# Nanobody variants against a helix-turn-helix domain protein from unclassified Chloroflexota

Target sequence: MPQSMASDTSSKAHTPPSLDLYTVAETAAILSVSQKSVFAWIKEGLLPAIRIGPGQKLIRVRRKDLEEFIARQQFPAPNSRPK

Starting nanobody, numbered sequentially along the chain: QVQLQESGGGLVQAGGSLRLSCAASRSISDFLAMNWYRQPPGMQRELVATISSSGFIGYADSVKGRFTISRDRARNTVYLQMNSLKPEDTGVYYCNARLFNRATGSLVDYWGQGTQVTVSS

Structure prediction before any mutation:
Amino acid sequence: MPQSMASDTSSKAHTPPSLDLYTVAETAAILSVSQKSVFAWIKEGLLPAIRIGPGQKLIRVRRKDLEEFIARQQFPAPNSRPK
Amino acid sequence: QVQLQESGGGLVQAGGSLRLSCAASRSISDFLAMNWYRQPPGMQRELVATISSSGFIGYADSVKGRFTISRDRARNTVYLQMNSLKPEDTGVYYCNARLFNRATGSLVDYWGQGTQVTVSS
Repeated sequence: MPQSMASDTSSKAHTPPSLDLYTVAETAAILSVSQKSVFAWIKEGLLPAIRIGPGQKLIRVRRKDLEEFIARQQFPAPNSRPK
Repeated sequence: QVQLQESGGGLVQAGGSLRLSCAASRSISDFLAMNWYRQPPGMQRELVATISSSGFIGYADSVKGRFTISRDRARNTVYLQMNSLKPEDTGVYYCNARLFNRATGSLVDYWGQGTQVTVSS
């Protein structure tokens, strides 16, 4: 179903996730955090995300960006972890 | 479901080199990352190097410039080239692979059995 108004929906009823893109729900599971935290990090620019689909309302996290985010958490500078 | 087998460990003099290998029983492109950890005698396991599926590479500060992680996707194998070895590098080295199973929504870590590296002075 095209979504012409909302920009932060986690719905994907009409677009299945691709192998190279993760939904917000999948991202939250991988990071062991709430979806709310994932949305906040995306909004703050800490976790890169893209918008796809008609009206660009579906939020996705590229596999490579998630992998890089995880790796940076494993080798953080002191007191610089994203929140 | 996934087996990881390390090889290439051994006894080496300080200043020497070793190359560790980790062969995976499935395509290494399926993992979010493959990692090398080490456990020095009497200490906690620590992350040494990472290579992500997309090719992002990271190192612990203690090994940066001396160790190089690499991969051969055709052979489903990840390597750790260890140069300028020090006695402090002594420990059991473990290969780790992190898989997100989309069908179950589960994040799973797979571990090899480890390979001993001993660096003598």

All structures and outcomes here came from computational prediction, and none was measured in an assay.

## CDR3 near target Ala25 and Glu26

The change p.Gly105Met, in CDR3, gave what was expected to be a stronger binder than the starting design. Glycine had only grazed target Ala29, whereas methionine lay against Ala25 and Glu26 on a target helix. Its long, flexible side chain probably covered surface that glycine could not reach. This variant became the running best.

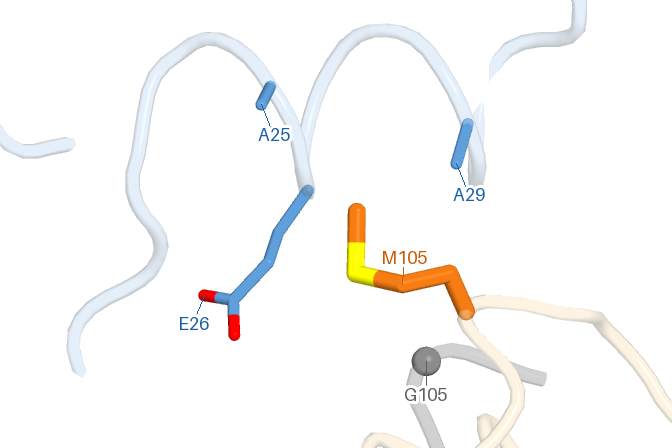
Close-up of p.Gly105Met with target Ala25, Glu26 and Ala29, showing the old side chain in gray, the new one in orange and target residues in blue. The close-ups each come from a single predicted structure, whose polar contacts are dashed; the text follows the consensus of the predictions, so the two can differ.

## CDR2 along the target from Arg63 to Phe75

With p.Ser54Leu in CDR2, the nanobody was expected to be a stronger binder, and the change was carried forward. Serine had touched target Lys64 and hydrogen-bonded to Glu67 through both side chain and backbone. Leucine kept the backbone bond and rested against Arg63, Lys64 and Glu67, whose charged tips sit on carbon stems that can accommodate a nonpolar neighbor.

Binder Ser53 also gained a backbone hydrogen bond to Glu67, and binder Phe56 gained contact with it. These gains apparently outweighed losses in CDR1, where Ser29 and Phe31 gave up backbone bonds to target Arg63 and Leu32 left target Tyr22.

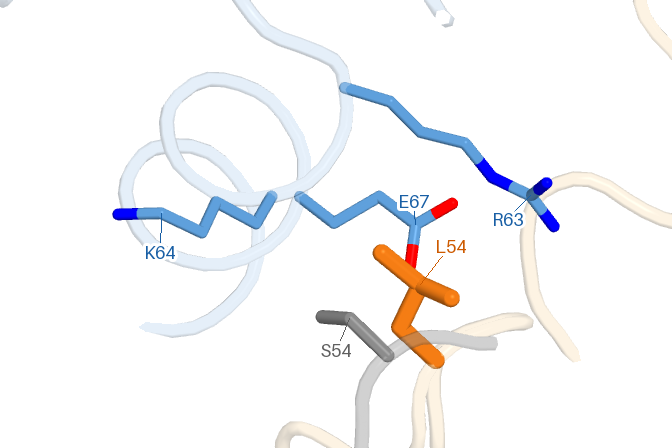
Close-up of p.Ser54Leu with target Arg63, Lys64 and Glu67.

The p.Phe56Asn variant, also in CDR2, was expected to be a far weaker binder than the running best and was set aside. Phenylalanine had spread across target Lys64, Glu67 and Glu68. With asparagine, the complex could not be modelled reliably, so its contacts were unknown. A small polar amide was plausibly a poor substitute for the ring's broad face.

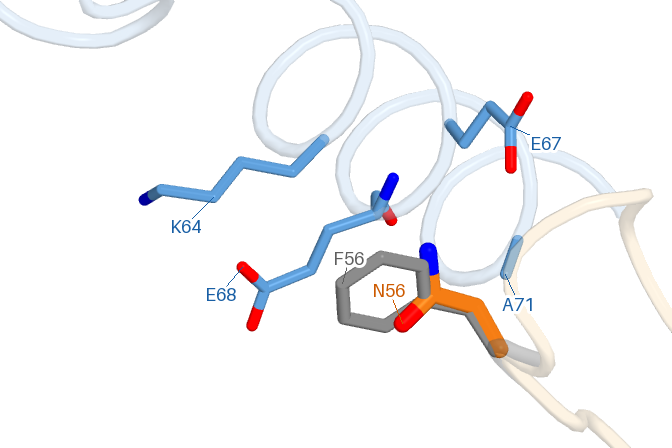
The p.Phe56Asn variant laid onto the earlier design's pose, with target Lys64, Glu67, Glu68 and Ala71.

A far weaker binder was expected from p.Gly58Glu, which was not kept. The CDR2 glycine had made only faint contact with Phe75, in a target loop, and the variant yielded no dependable binding geometry. Glutamate may have added bulk and charge where there was little room, although no contacts were available to confirm this.

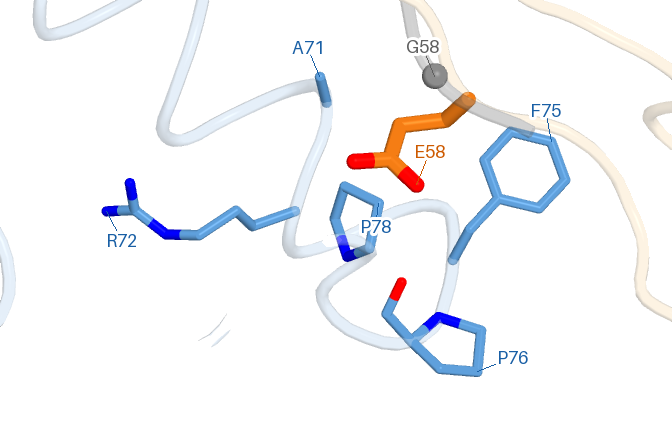
Close-up of p.Gly58Glu with target Ala71, Arg72, Phe75, Pro76 and Pro78.

Removing a CDR2 side chain with p.Ser52Gly produced what was expected to be a weaker binder, so serine stayed. It had nestled against target Glu67 and hydrogen-bonded to it, while glycine scarcely reached that residue. Binder Leu54 and Phe56 also lost their packing against Glu67. A new hydrogen bond from binder Ser53 to Glu67 did not seem to compensate, suggesting that the hydroxyl at position 52 helped seat the loop around the glutamate.

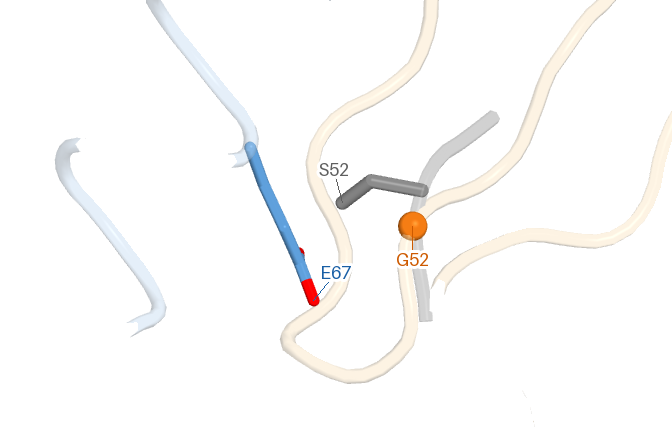
Close-up of p.Ser52Gly with target Glu67.

After p.Leu54Thr, the design was expected to be a far weaker binder, and leucine was retained. Threonine still met target Lys64 and Glu67, kept the backbone bond and added a side-chain hydrogen bond to Glu67, but it did not reach Arg63. Binder Ser53 gained a bond to Glu67 as well. However, binder Phe56 traded Lys64 and Glu67 for target Ala71, and binder Ala60 lost target Phe75. Extra hydrogen bonding appeared unable to replace the packing around leucine.

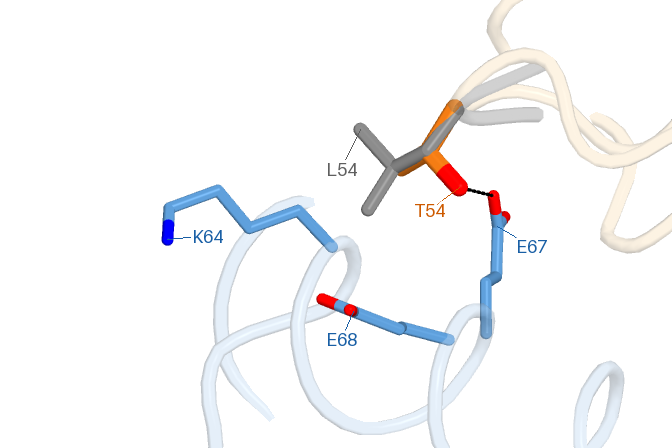
Close-up of p.Leu54Thr with target Lys64, Glu67 and Glu68, with the old binder laid onto the new pose.

For p.Tyr59Ile, predicted binding was about the same as for the running best, which remained in place. Tyrosine and isoleucine alike merely brushed target Phe75. This CDR2 side chain probably contributed little to the interface in either form.

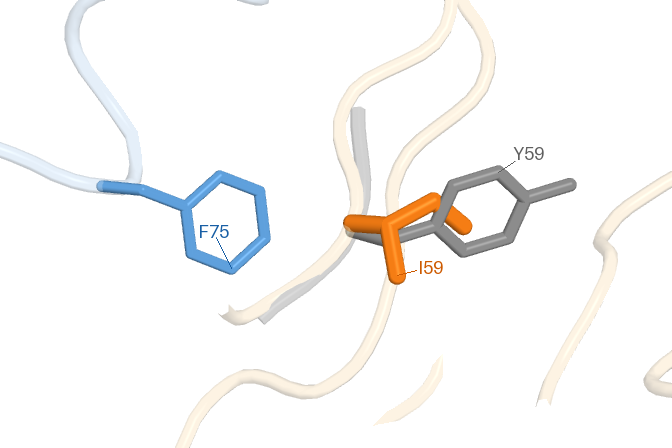
Close-up of p.Tyr59Ile with target Phe75.

The change p.Phe56Met was expected to make a weaker binder and was dropped. Methionine preserved the contacts with target Glu67 and Glu68 but missed Lys64, and binder Ser53 lost its backbone bond to Glu67. The penalty was milder than with asparagine, consistent with a flexible nonpolar chain supplying some, but not all, of the ring's coverage.

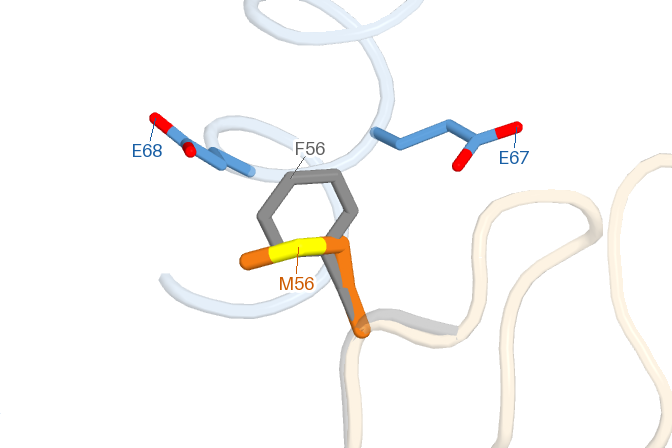
Close-up of p.Phe56Met with target Glu67 and Glu68, with the old binder laid onto the new pose.

From p.Ser52Thr came a variant expected to be a stronger binder, and it became the running best. Like serine, threonine lay against target Glu67 and hydrogen-bonded to it. The new contact arose nearby, where binder Thr50 formed a hydrogen bond to target Gln74. Threonine's added methyl group may have steadied this part of CDR2 while preserving the hydroxyl that glycine lacked.

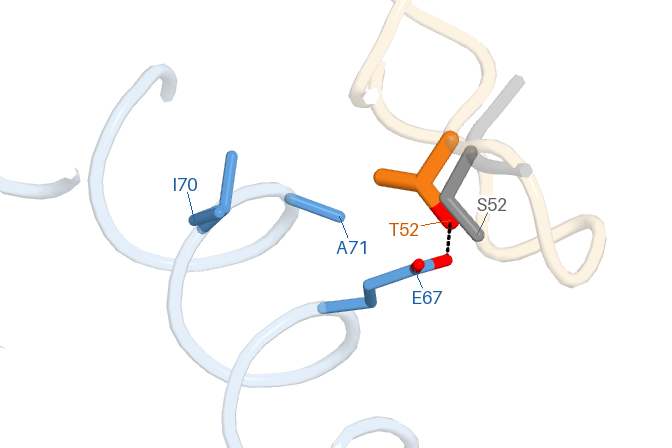
Close-up of p.Ser52Thr with target Glu67, Ile70 and Ala71.

The CDR2 variant p.Thr50Arg was expected to be a far weaker binder and was not taken further. Threonine had fitted against target Ala71 and Phe75 and bonded to Gln74. Arginine lost these contacts and met Ile70 instead, while the nanobody shifted on the target and binder Leu32 came against target Ile30. The long, charged side chain probably did not fit this largely nonpolar patch.

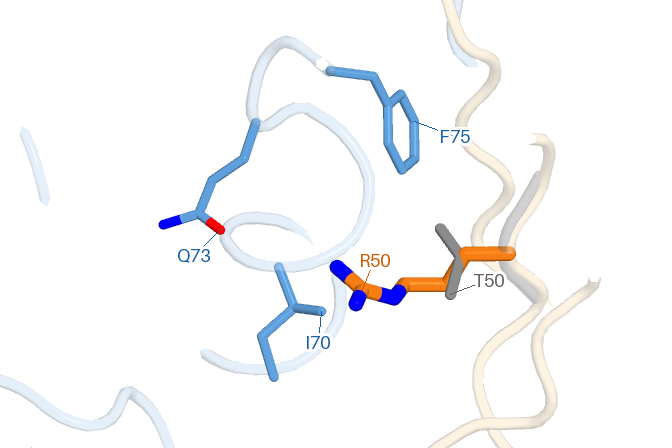
Close-up of p.Thr50Arg with target Ile70, Gln73 and Phe75, with the old binder laid onto the new pose.

Restoring the original residue with p.Leu54Ser, now alongside Thr52, gave what was expected to be a far weaker binder. Of leucine's target partners, Arg63, Lys64 and Glu67, serine retained only Lys64. Binder Leu32 lost target Ile70, binder Thr50 lost its bond to Gln74, and binder Phe56 exchanged Lys64 for Ala71, although binder Ser53 gained a bond to Glu67. As with threonine, a short polar side chain seemed unable to support the surrounding contacts, and leucine stayed.

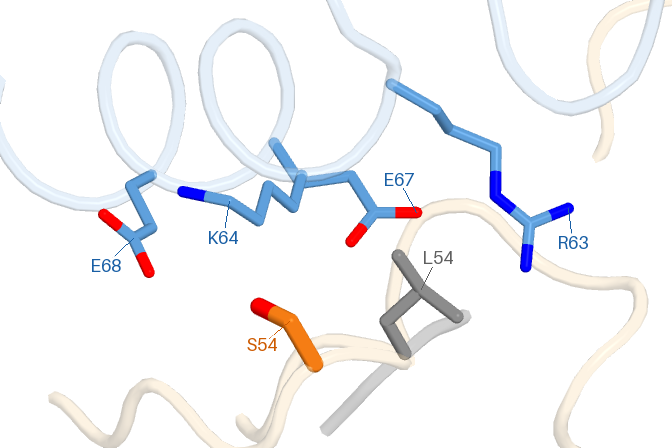
Close-up of p.Leu54Ser with target Arg63, Lys64, Glu67 and Glu68.

Neither a stronger nor a weaker binder was expected from p.Phe56Tyr, and the running best kept phenylalanine. Tyrosine covered the same target residues, Lys64, Glu67 and Glu68, with no evident benefit from its hydroxyl. Together with the asparagine and methionine variants, this pointed to the aromatic ring as the useful feature.

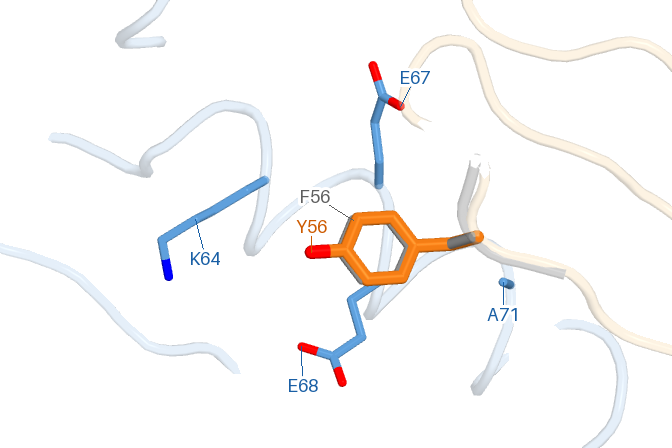
Close-up of p.Phe56Tyr with target Lys64, Glu67, Glu68 and Ala71.

## The CDR3 and CDR2 contact surfaces

In CDR3, p.Phe100Arg was expected to yield a far weaker binder and was discarded. Phenylalanine had occupied a patch formed by target Tyr22, Glu26, Ala29 and Ile30. Although arginine can pair with glutamate, the prediction did not settle on a trustworthy complex. The mostly nonpolar patch likely suited a hydrophobic ring better than a charged group.

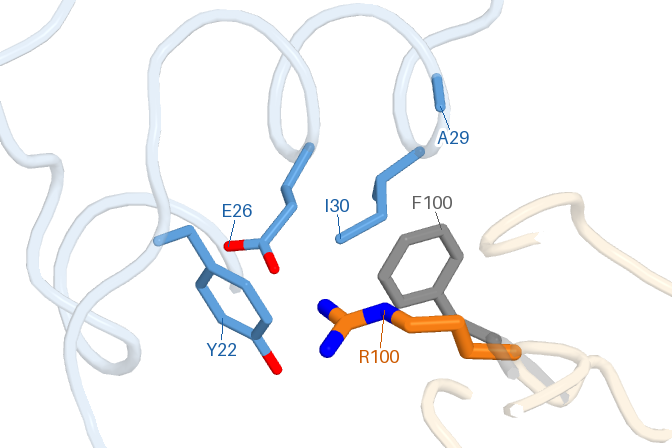
The p.Phe100Arg variant laid onto the earlier design's pose, with target Tyr22, Glu26, Ala29 and Ile30.

With p.Gly58Ile in CDR2, a far weaker binder was expected, and glycine was kept. Glycine had lightly touched target Ala71 and Phe75, whereas isoleucine pressed against both and against Gln74. Yet binder Thr50 lost target Phe75, and binder Phe100 lost target Tyr22. Because charged and nonpolar replacements both fared poorly, the likely problem was bulk, which may have kept the rest of the nanobody from settling closely.

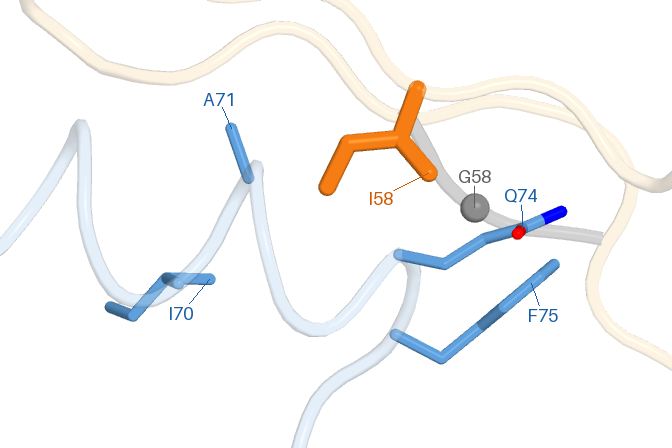
Close-up of p.Gly58Ile with target Ile70, Ala71, Gln74 and Phe75.

The CDR3 change p.Val108Tyr left expected binding essentially unchanged and was not adopted. Neither valine nor tyrosine made persistent contact with the target. The neighboring binder Leu107 lost its contact with target Ile30, at no apparent overall cost.

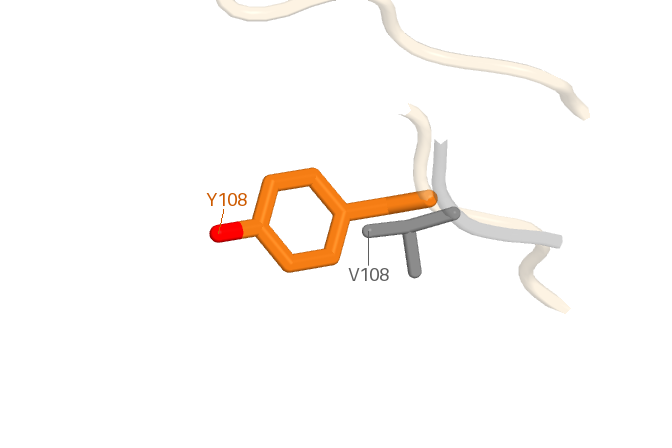
Close-up of p.Val108Tyr, with no target residue near enough to be drawn.

The CDR2 variant p.Leu54Phe was expected to be a far weaker binder, so leucine remained. The ring reached target Arg63 and Lys64 and the backbone bond to Glu67 persisted, but packing against Glu67 was lost. Binder Ser29 and Phe31 regained their backbone bonds to Arg63, and binder Ser53 gained a bond to Glu67. Meanwhile, binder Leu32, Thr50 and Ala60 lost their interactions with target Ile70, Gln74 and Phe75, respectively. Leucine's size and shape thus seemed to matter as well as its hydrophobicity.

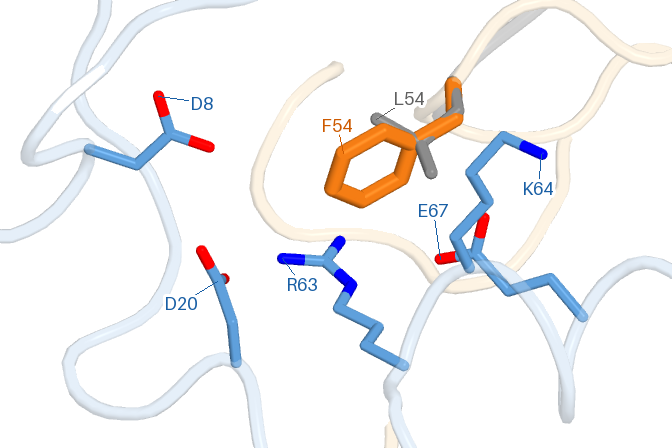
Close-up of p.Leu54Phe with target Asp8, Asp20, Arg63, Lys64 and Glu67, with the old binder laid onto the new pose.

For p.Thr50Leu, predicted binding was comparable to that of the running best, which kept threonine. Leucine maintained the contacts with target Ala71 and Phe75 and replaced the hydrogen bond to Gln74 with nonpolar packing. That bond therefore appeared replaceable by another uncharged side chain that fitted the patch.

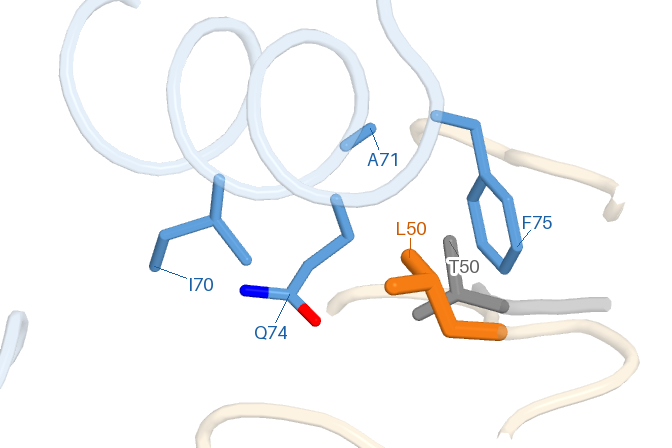
Close-up of p.Thr50Leu with target Ile70, Ala71, Gln74 and Phe75.

## The interface as a whole

The best design overall combined p.Ser52Thr, p.Ser54Leu and p.Gly105Met. It was expected to be a far stronger binder than the starting nanobody, although its interface was predicted with only moderate confidence.

Its sequence was: QVQLQESGGGLVQAGGSLRLSCAASRSISDFLAMNWYRQPPGMQRELVATITSLGFIGYADSVKGRFTISRDRARNTVYLQMNSLKPEDTGVYYCNARLFNRATMSLVDYWGQGTQVTVSS

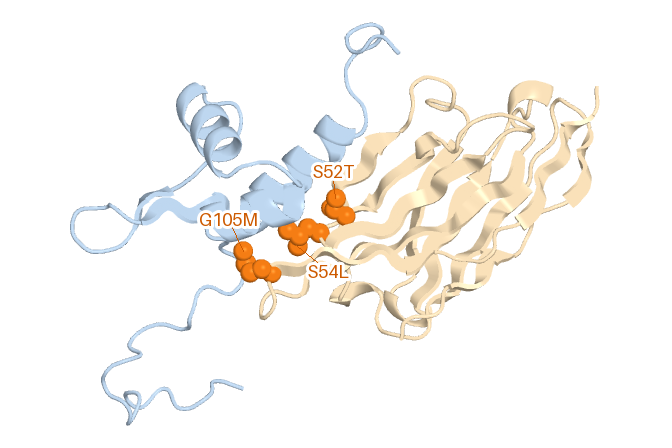
The whole final complex, with the target in pale blue, the binder in pale orange and the side chains that differ from the start as orange spheres.

Along the target helix bearing Arg63, Lys64, Glu67 and Glu68, the predictions favored close packing by CDR2 despite the charged surface. Binder position 52 needed a small hydroxyl-bearing side chain for Glu67, preferably threonine. Position 54 did best with leucine, ahead of serine, threonine and phenylalanine, and position 56 with an aromatic ring. Near target Ala71, Gln74 and Phe75, they favored threonine or leucine at binder position 50 and glycine at 58.

On the patch spanning target Tyr22 to Ile30, the predictions favored phenylalanine over arginine at binder position 100 and methionine over glycine at 105. Binder Arg102 formed a salt bridge with target Glu26 and a hydrogen bond to the Leu21 backbone, and binder Ser53 bonded to target Arg63 and Glu67, but neither was varied. The changes tried at binder positions 59 and 108 made little difference.

The predictions argued against arginine at binder position 50 or 100, added bulk at 58, and exchanging the nonpolar coverage at 54 or 56 for small polar side chains, even where that added a hydrogen bond.